What makes a better minibinder for a VRR-NUC domain protein

The target is a VRR-NUC domain-containing protein from Aegicerativicinus sediminis.

Target sequence: MTEAQYQKKLIDRHEKEGWTVIKLIMCNKAGLPDLICMKPDEVKFIEVKGPKGRLSEVQKYRIEELKEAGFDVEVMRPC

Starting binder: DEKGVAEEFVREFLAAAARFAQSGEISKERFRSLISKALKFLSNMGIPVPEEIQDEIAEAIARIDS

Modelled complex:
């Protein structure tokens, strides 16, 4: 399963669970997360990785900055 | 550059959040909380809030309050 295939499955699953899902298209160069998921009472970011994907140092730093600002951030992979 | 990308991210995020607040998908209180977090993200990076982003926030708040 490619990263793109996994991302689509995650979007579909979250939408079935009641989330509104937004793809961040222009921000991927800076290590920012791929997805924003929104419910009335909850917002989270998801960084999507393929089975062998690893976080770059820039991605790790950006995730920590988002968490320090008060956002929930998850890193998700199929395995 | 990193500062420019971070500013564009915040603009894109707030525009999406405002749209969802206007449609009722997130509450007005939740929208205001998200604004605060996005501004804190810029502050943590040492980035002053651009006047353009301040203007966009004011417009979005005015729309959801009317």
């Amino acid at each position: 399963m490619t990263e793109a295939q996994y991302q689509k499955k995650l979007i579909d699953r979250h939408e079935k669970e009641g989330w509104t899902v937004i793809k961040l298209i222009m921000c991927n160069k800076a290590g920012l997360p791929d997805l924003i998921c929104m419910k009335p009472d909850e917002v989270k970011f998801i960084e999507v990785k393929g089975p062998k994907g690893r976080l770059s140092e820039v991605q790790k730093y950006r995730i920590e900055e988002l968490k320090e600002a008060g956002f929930d951030v998850e890193v998700m992979r199929p395995c | 550059d990193e500062k420019g990308v971070a500013e564009e991210f915040v603009r894109e995020f707030l525009a999406a959040a405002a749209r969802f607040a206007q449609s009722g998908e997130i509450s007005k209180e939740r929208f205001r909380s998200l604004i605060s977090k996005a501004l804190k993200f810029l502050s943590n990076m040492g980035i002053p809030v651009p006047e353009e982003i301040q203007d966009e926030i004011a417009e979005a708040i005015a729309r959801i309050d009317s």

The structures here are computed rather than measured, and every verdict on binding is a prediction drawn from a modeled interface.

If I introduce E2D, E12K and A16Q into the starting binder, does binding go down? Prediction: no, it goes up sharply. All three sit in the first helix. Asp2 keeps the old salt bridge to the target's Arg62 and adds contact with Ala30. Lys12 rests on the target's Ile22, whereas Glu12 only grazed the stretch from Lys23 to Met26, and Gln16 reaches the target's Thr20 and Met38, which alanine did not. Fuller coverage of this surface may explain the gain, though no single mutation can claim it. This mutant becomes the reference, the best design so far and the base for further mutations.

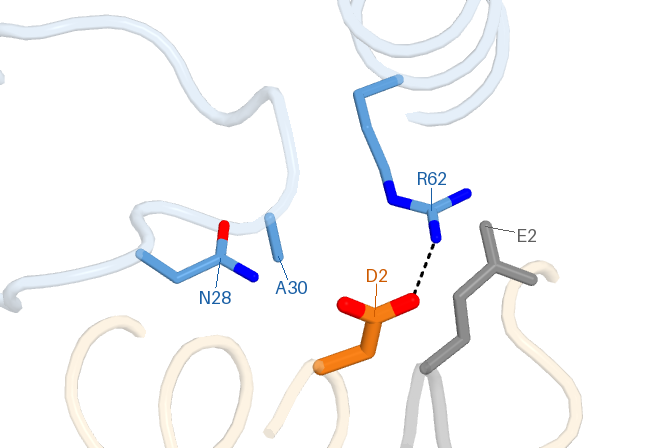
E2D near the target's Asn28, Ala30 and Arg62, with the old side chain in gray, the new one in orange and target residues in blue. Here and below, any dashes link polar atoms that lie close in one sampled model; the text follows the consensus of the predictions, so the two can differ.

If R63K were adopted, would it be worth keeping? Prediction: yes, binding improves with it. Neither arginine nor lysine makes steady contact with the target from this spot in the third helix. Elsewhere, the binder's Glu8 picks up the target's Met26 and its Phe9 picks up Leu32, so the effect may be indirect. Lys63 joins the reference.

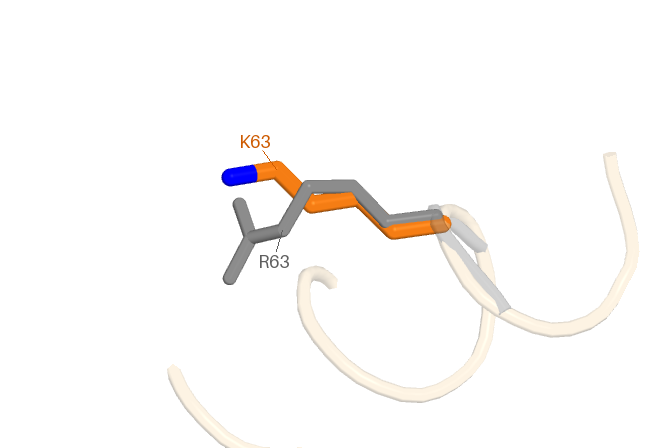
R63K, with no target residue close enough to draw.

Does the combination of E8M, N44E and M45K improve binding, or is it a liability? Prediction: it's a serious liability. In the second helix, Asn44 hydrogen bonds to the backbone of the target's Glu65, and Met45 lies against its Arg62. The replacements put a negative charge near the target's Glu68 and a positive one near Arg62, so repulsion is a likely cause. Met8 also loses the target's Met26.

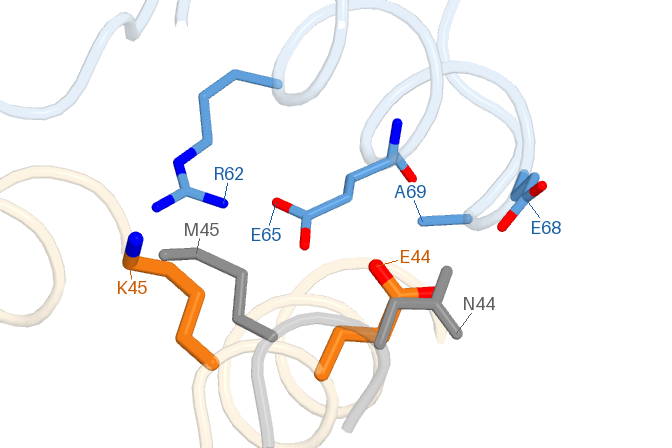
N44E and M45K beside the target's Arg62, Glu65, Glu68 and Ala69.

So if I introduce F20L, does binding go down? Prediction: yes, it drops steeply. Late in the first helix, Phe20 spans the target's Met38, Lys39 and Pro40. Leucine keeps Met38 and finds Thr20 but lets go of the other two. Being hydrophobic is apparently not enough here; the ring's shape seems to matter.

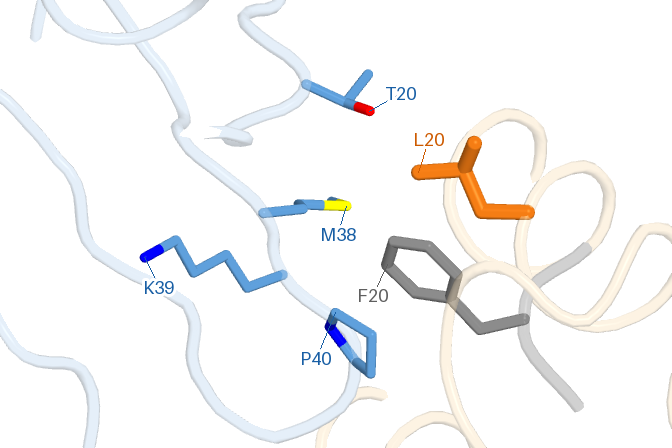
F20L with the target's Thr20, Met38, Lys39 and Pro40.

Would F13V, F20I and A38F be worth adopting together? Prediction: no, binding declines badly, and the model cannot place the binder with confidence. In the reference, Phe13 fills a hydrophobic patch made of the target's Ile36, Met38, Val43, Phe45 and Phe71. Shrinking both it and Phe20 probably removes too much packing, while the new ring at position 38 adds bulk where alanine just brushed the target's Phe71.

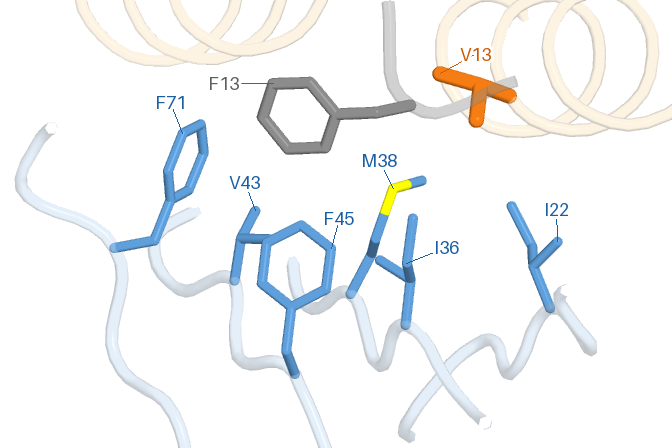
F13V amid the target's Ile22, Ile36, Met38, Val43, Phe45 and Phe71.

Do F20W, A38E and M45F help binding, or are they a liability? Prediction: they are a major liability. No reliable binding arrangement emerges, so there are no new contacts to read. The mutant enlarges two contacting side chains and puts a charge near the target's nonpolar Phe71, and any of these could contribute.

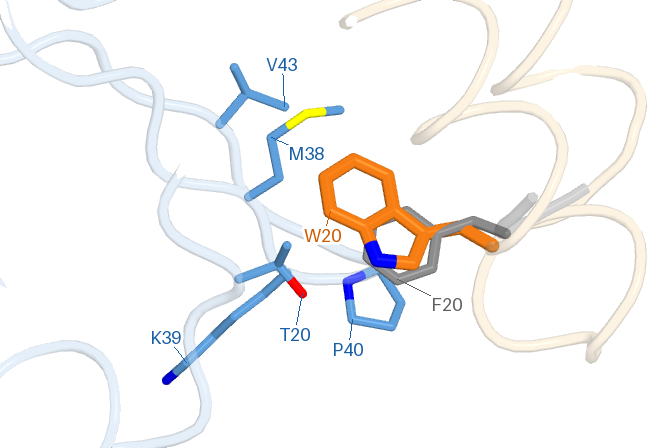
F20W overlaid on the reference pose, near the target's Thr20, Met38, Lys39, Pro40 and Val43.

If I introduce F13Y, K37S and K40A, does binding fall? Prediction: yes, by a lot. Tyr13 loses the target's Ile36 and Phe45, perhaps because its hydroxyl suits that greasy patch poorly. In the second helix, Ser37 trades lysine's hydrogen bond to the target's Gly70 backbone for one to Ala69, and Ala40 still touches Ala69. The blame cannot be divided among the three.

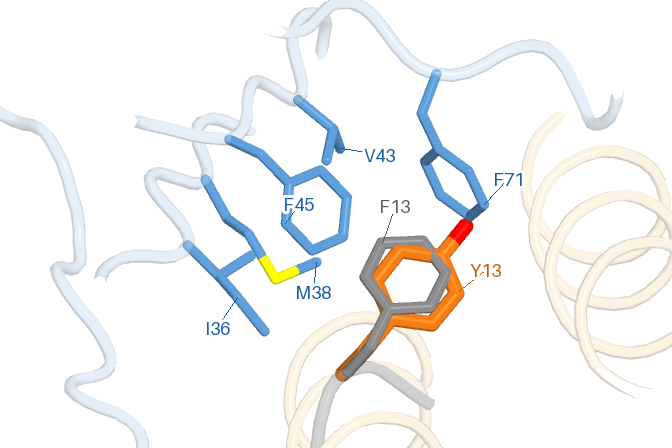
F13Y against the target's Ile36, Met38, Val43, Phe45 and Phe71.

If V5A, I26M and N44L were adopted, would they be worth keeping? Prediction: yes, binding improves. Leu44 gives up asparagine's hydrogen bond but lies across the target's Glu65, Glu68 and Ala69, plausibly using the nonpolar stems of the glutamates without the repulsion Glu44 risked. In the first helix, Ala5 keeps the target's Met26 and Lys29 but drops Ala30. The binder's own Met26, in a loop, touches the target's Pro40 as isoleucine did. All three enter the reference and share the credit.

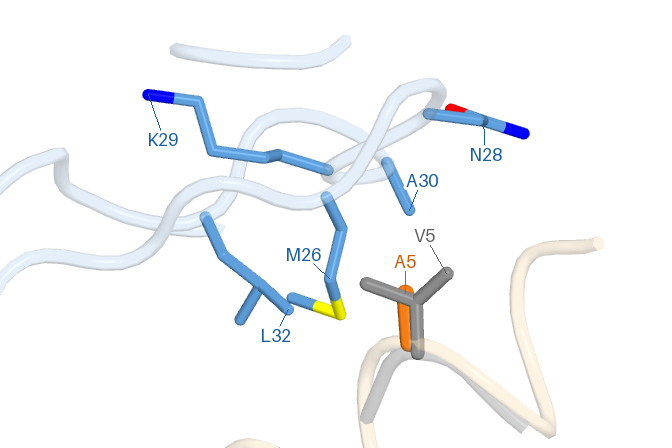
V5A near the target's Met26, Asn28, Lys29, Ala30 and Leu32.

Does A21L improve binding, or is it a liability? Prediction: it's a large liability. Neither residue steadily touches the target from this first-helix position, yet the binder's Phe9 loses the target's Leu32 and Leu66, and its Phe13 loses Phe45. The extra bulk may shift the helix. New hydrogen bonds from the binder's Glu8 to the target's Ile25 and Met26 backbone do not appear to compensate.

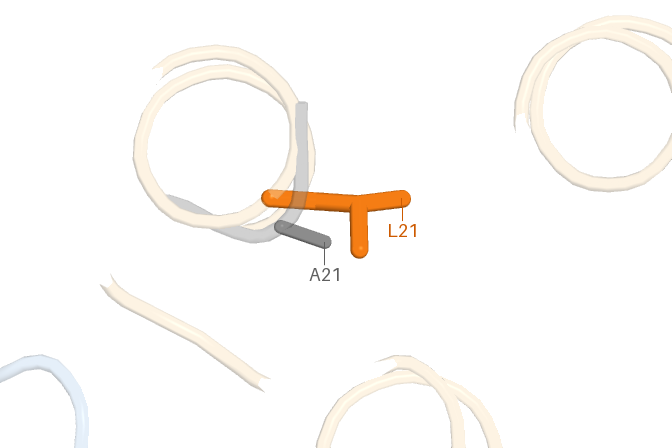
A21L, with no target residue in drawing range.

So if I introduce L14A, Q22E and E56V, does binding go down? Prediction: yes, it falls a long way. None of these helix positions holds a steady target contact before or after. Still, the binder's Asp2, Ala5 and Phe9 lose the target's Ala30, Lys29 and Leu32, respectively. Trimming Leu14 might loosen the binder's own packing, but the contacts do not establish a cause.

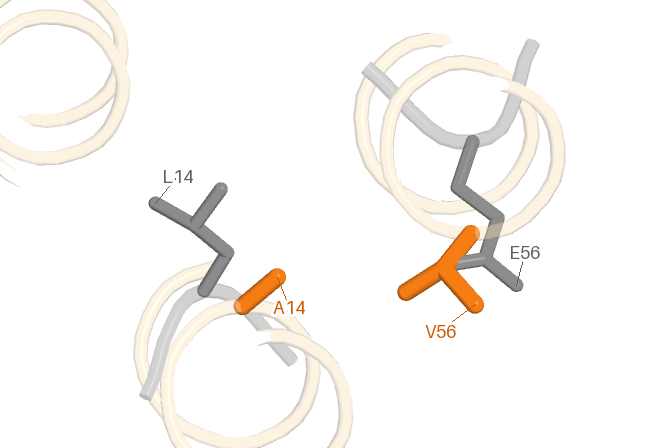
L14A and E56V, with no target residue near enough to show.

Would F41Y be worth keeping? Prediction: no, binding declines sharply. From the second helix, either ring touches the target's Leu32, Glu65 and Leu66. With tyrosine, however, the binder's Phe9 loses Leu66 and its Phe13 loses Phe45. Making room for the hydroxyl may unsettle the neighboring rings.

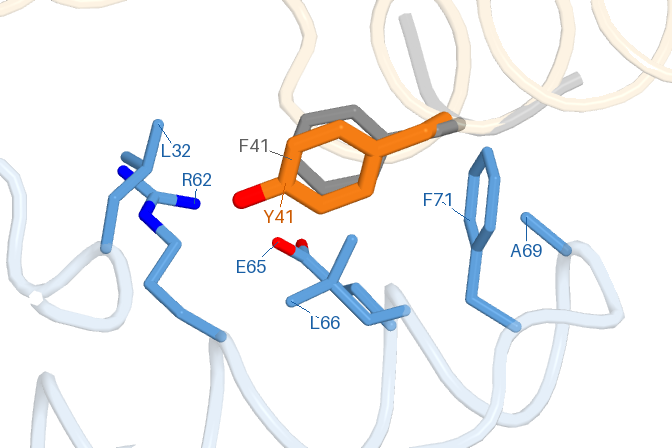
F41Y among the target's Leu32, Arg62, Glu65, Leu66, Ala69 and Phe71.

Is F20N an improvement or a liability? Prediction: it's a severe liability, leaving the binder's placement uncertain. A small polar amide is probably a poor substitute for a ring covering the target's Met38, Lys39 and Pro40.

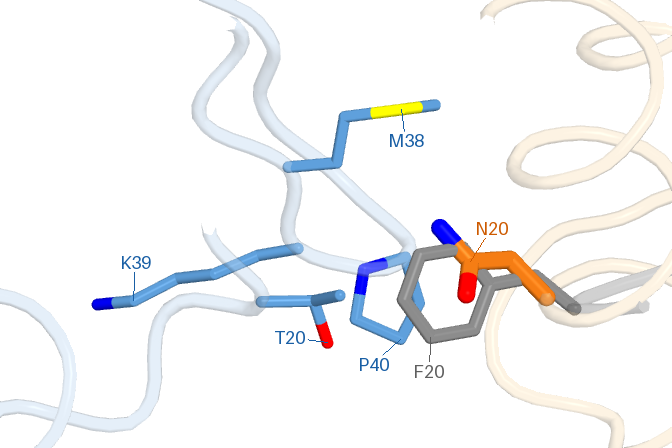
F20N superimposed on the reference pose, with the target's Thr20, Met38, Lys39 and Pro40.

If I introduce E8V, does binding go down? Prediction: no, it holds about steady. Valine gives up glutamate's contact with the target's Met26 and makes no lasting replacement, which suggests this first-helix contact is dispensable. With no clear gain, the reference keeps Glu8.

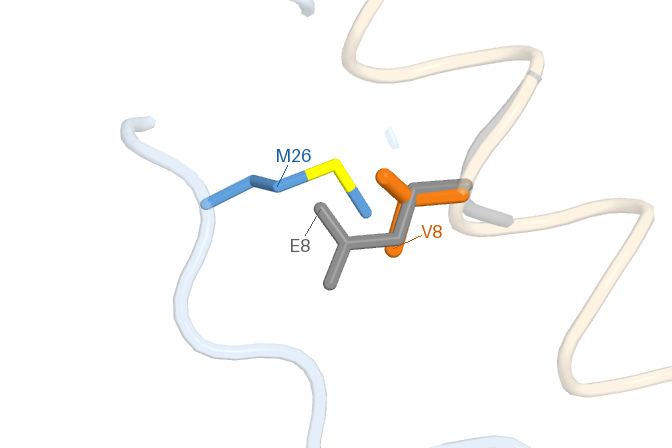
E8V beside the target's Met26.

If E7A, F20W and I61Y were adopted, would they be worth keeping? Prediction: no, binding is much weaker. Trp20 retains the target's Met38, Lys39 and Pro40 and adds Thr20, though the binder's Gln16 loses the target's Ile22. Positions 7 and 61, in the first and third helices, have no steady target contact either way. The contacts don't readily explain so large a drop, and tryptophan cannot be singled out.

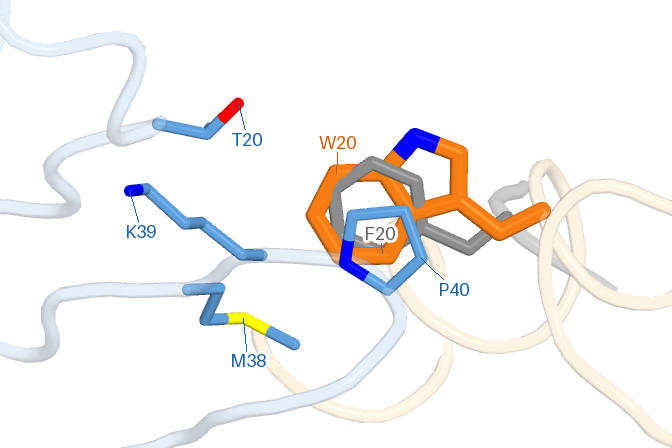
F20W against the target's Thr20, Met38, Lys39 and Pro40.

Do D2Q, F13Y and M26I improve binding, or are they a liability? Prediction: they are a heavy liability, with no trustworthy model of the complex. Gln2 lacks the charge for a salt bridge with the target's Arg62, and Tyr13 again brings a hydroxyl to the hydrophobic patch. Those seem likelier causes than Ile26, which earlier references carried.

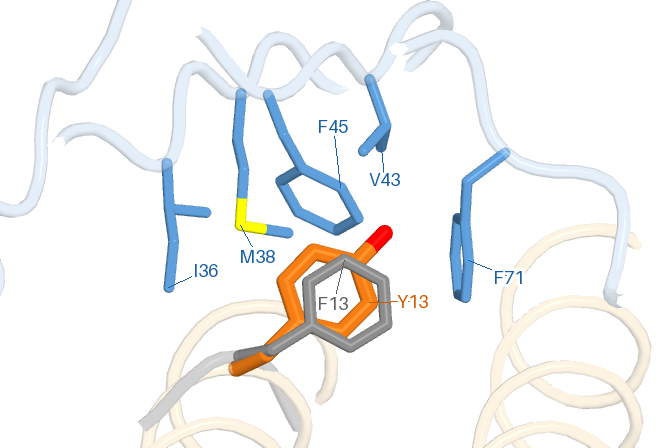
F13Y laid onto the reference pose, near the target's Ile36, Met38, Val43, Phe45 and Phe71.

So if I introduce F13S, does binding drop? Prediction: yes, drastically, and the binder finds no convincing position. Serine is small and polar, and would likely leave the patch around the target's Ile36, Phe45 and Phe71 unfilled. As a lone mutation, it gives direct evidence that Phe13 matters.

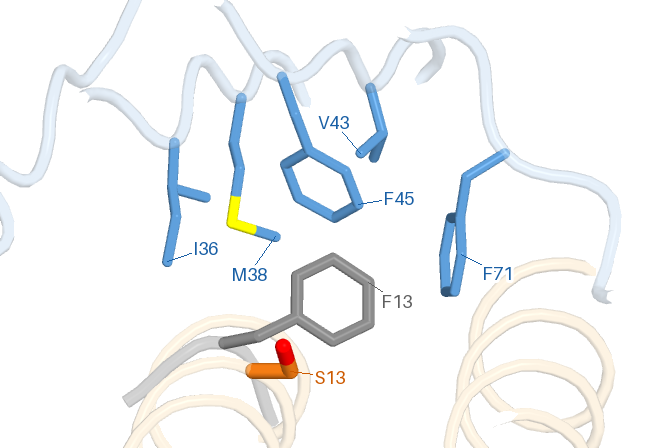
F13S placed in the reference pose, with the target's Ile36, Met38, Val43, Phe45 and Phe71.

Would Q16R, E25K and S66Q be worth adopting? Prediction: no, binding declines greatly, and the modeled arrangement is unreliable. Gln16 lies on the target's Thr20, Ile22 and Met38, where a longer, charged arginine may fit poorly. E25K reverses the charge of a loop residue touching the target's Pro40, while Ser66, at the binder's tail, has no steady contact to lose.

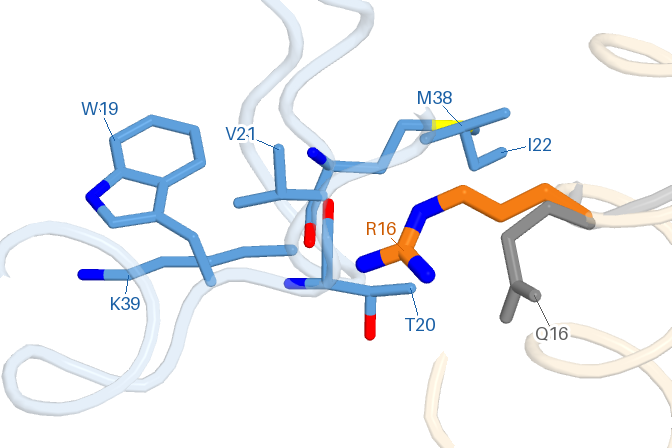
Q16R overlaid on the reference pose, near the target's Trp19, Thr20, Val21, Ile22, Met38 and Lys39.

Does V49F improve binding, or is it a liability? Prediction: it's a liability. This loop position makes no steady target contact with either side chain. The binder's Lys37 loses its touch on the target's Ala69, but the contacts otherwise offer little explanation.

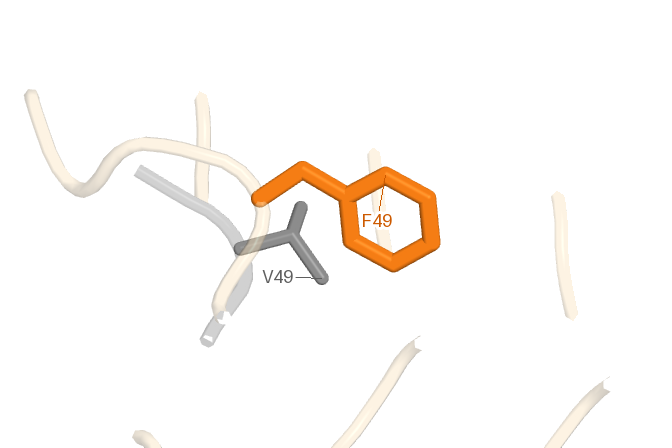
V49F, with no target residue close enough to appear.

The best design overall carries E2D, V5A, E12K, A16Q, I26M, N44L and R63K. It has a confidently modeled interface and is predicted to bind far better than the starting binder.

Final sequence: DDKGAAEEFVRKFLAQAARFAQSGEMSKERFRSLISKALKFLSLMGIPVPEEIQDEIAEAIAKIDS

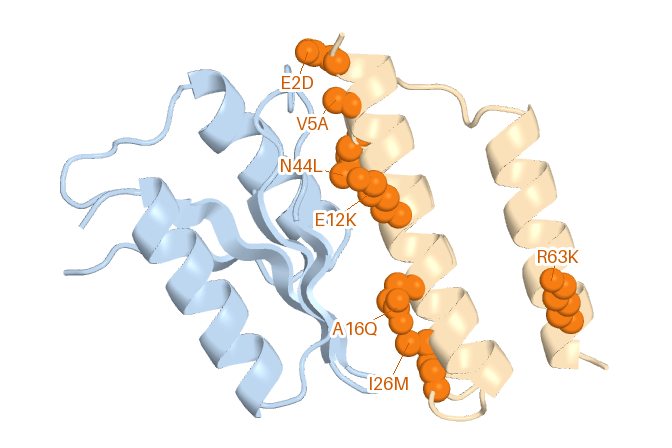
The final complex, with the target in pale blue, the binder in pale orange and side chains that differ from the start as orange spheres.

For this target, the predictions favor a hydrophobic center of binder phenylalanines. Phe13 fills the patch around the target's Ile36, Phe45 and Phe71, Phe20 covers Met38 through Pro40, and Phe41 meets Leu32 and Leu66. Phe9, never mutated here, adjoins them on the target's Leu24, Leu32, Ile36, Phe45 and Leu66. Every mutant that replaces Phe13, Phe20 or Phe41 fares far worse, even with another aromatic ring.

Around that center, the favored binder has an acidic residue at position 2 for the target's Arg62, Lys12 and Gln16 over Ile22, Lys37 and Lys40 hydrogen bonding to the backbone of Gly70 and Glu68, and uncharged Leu44 and Met45 against Glu65 and Arg62. Most of these are supported only by combined mutations or by their modeled contacts, while position 8 appears tolerant. The predictions argue against shrinking the rings or adding hydroxyls to them, placing like charges near the target's Arg62 and Glu68, and adding bulk at binder positions 21 and 49, even though neither steadily touches the target.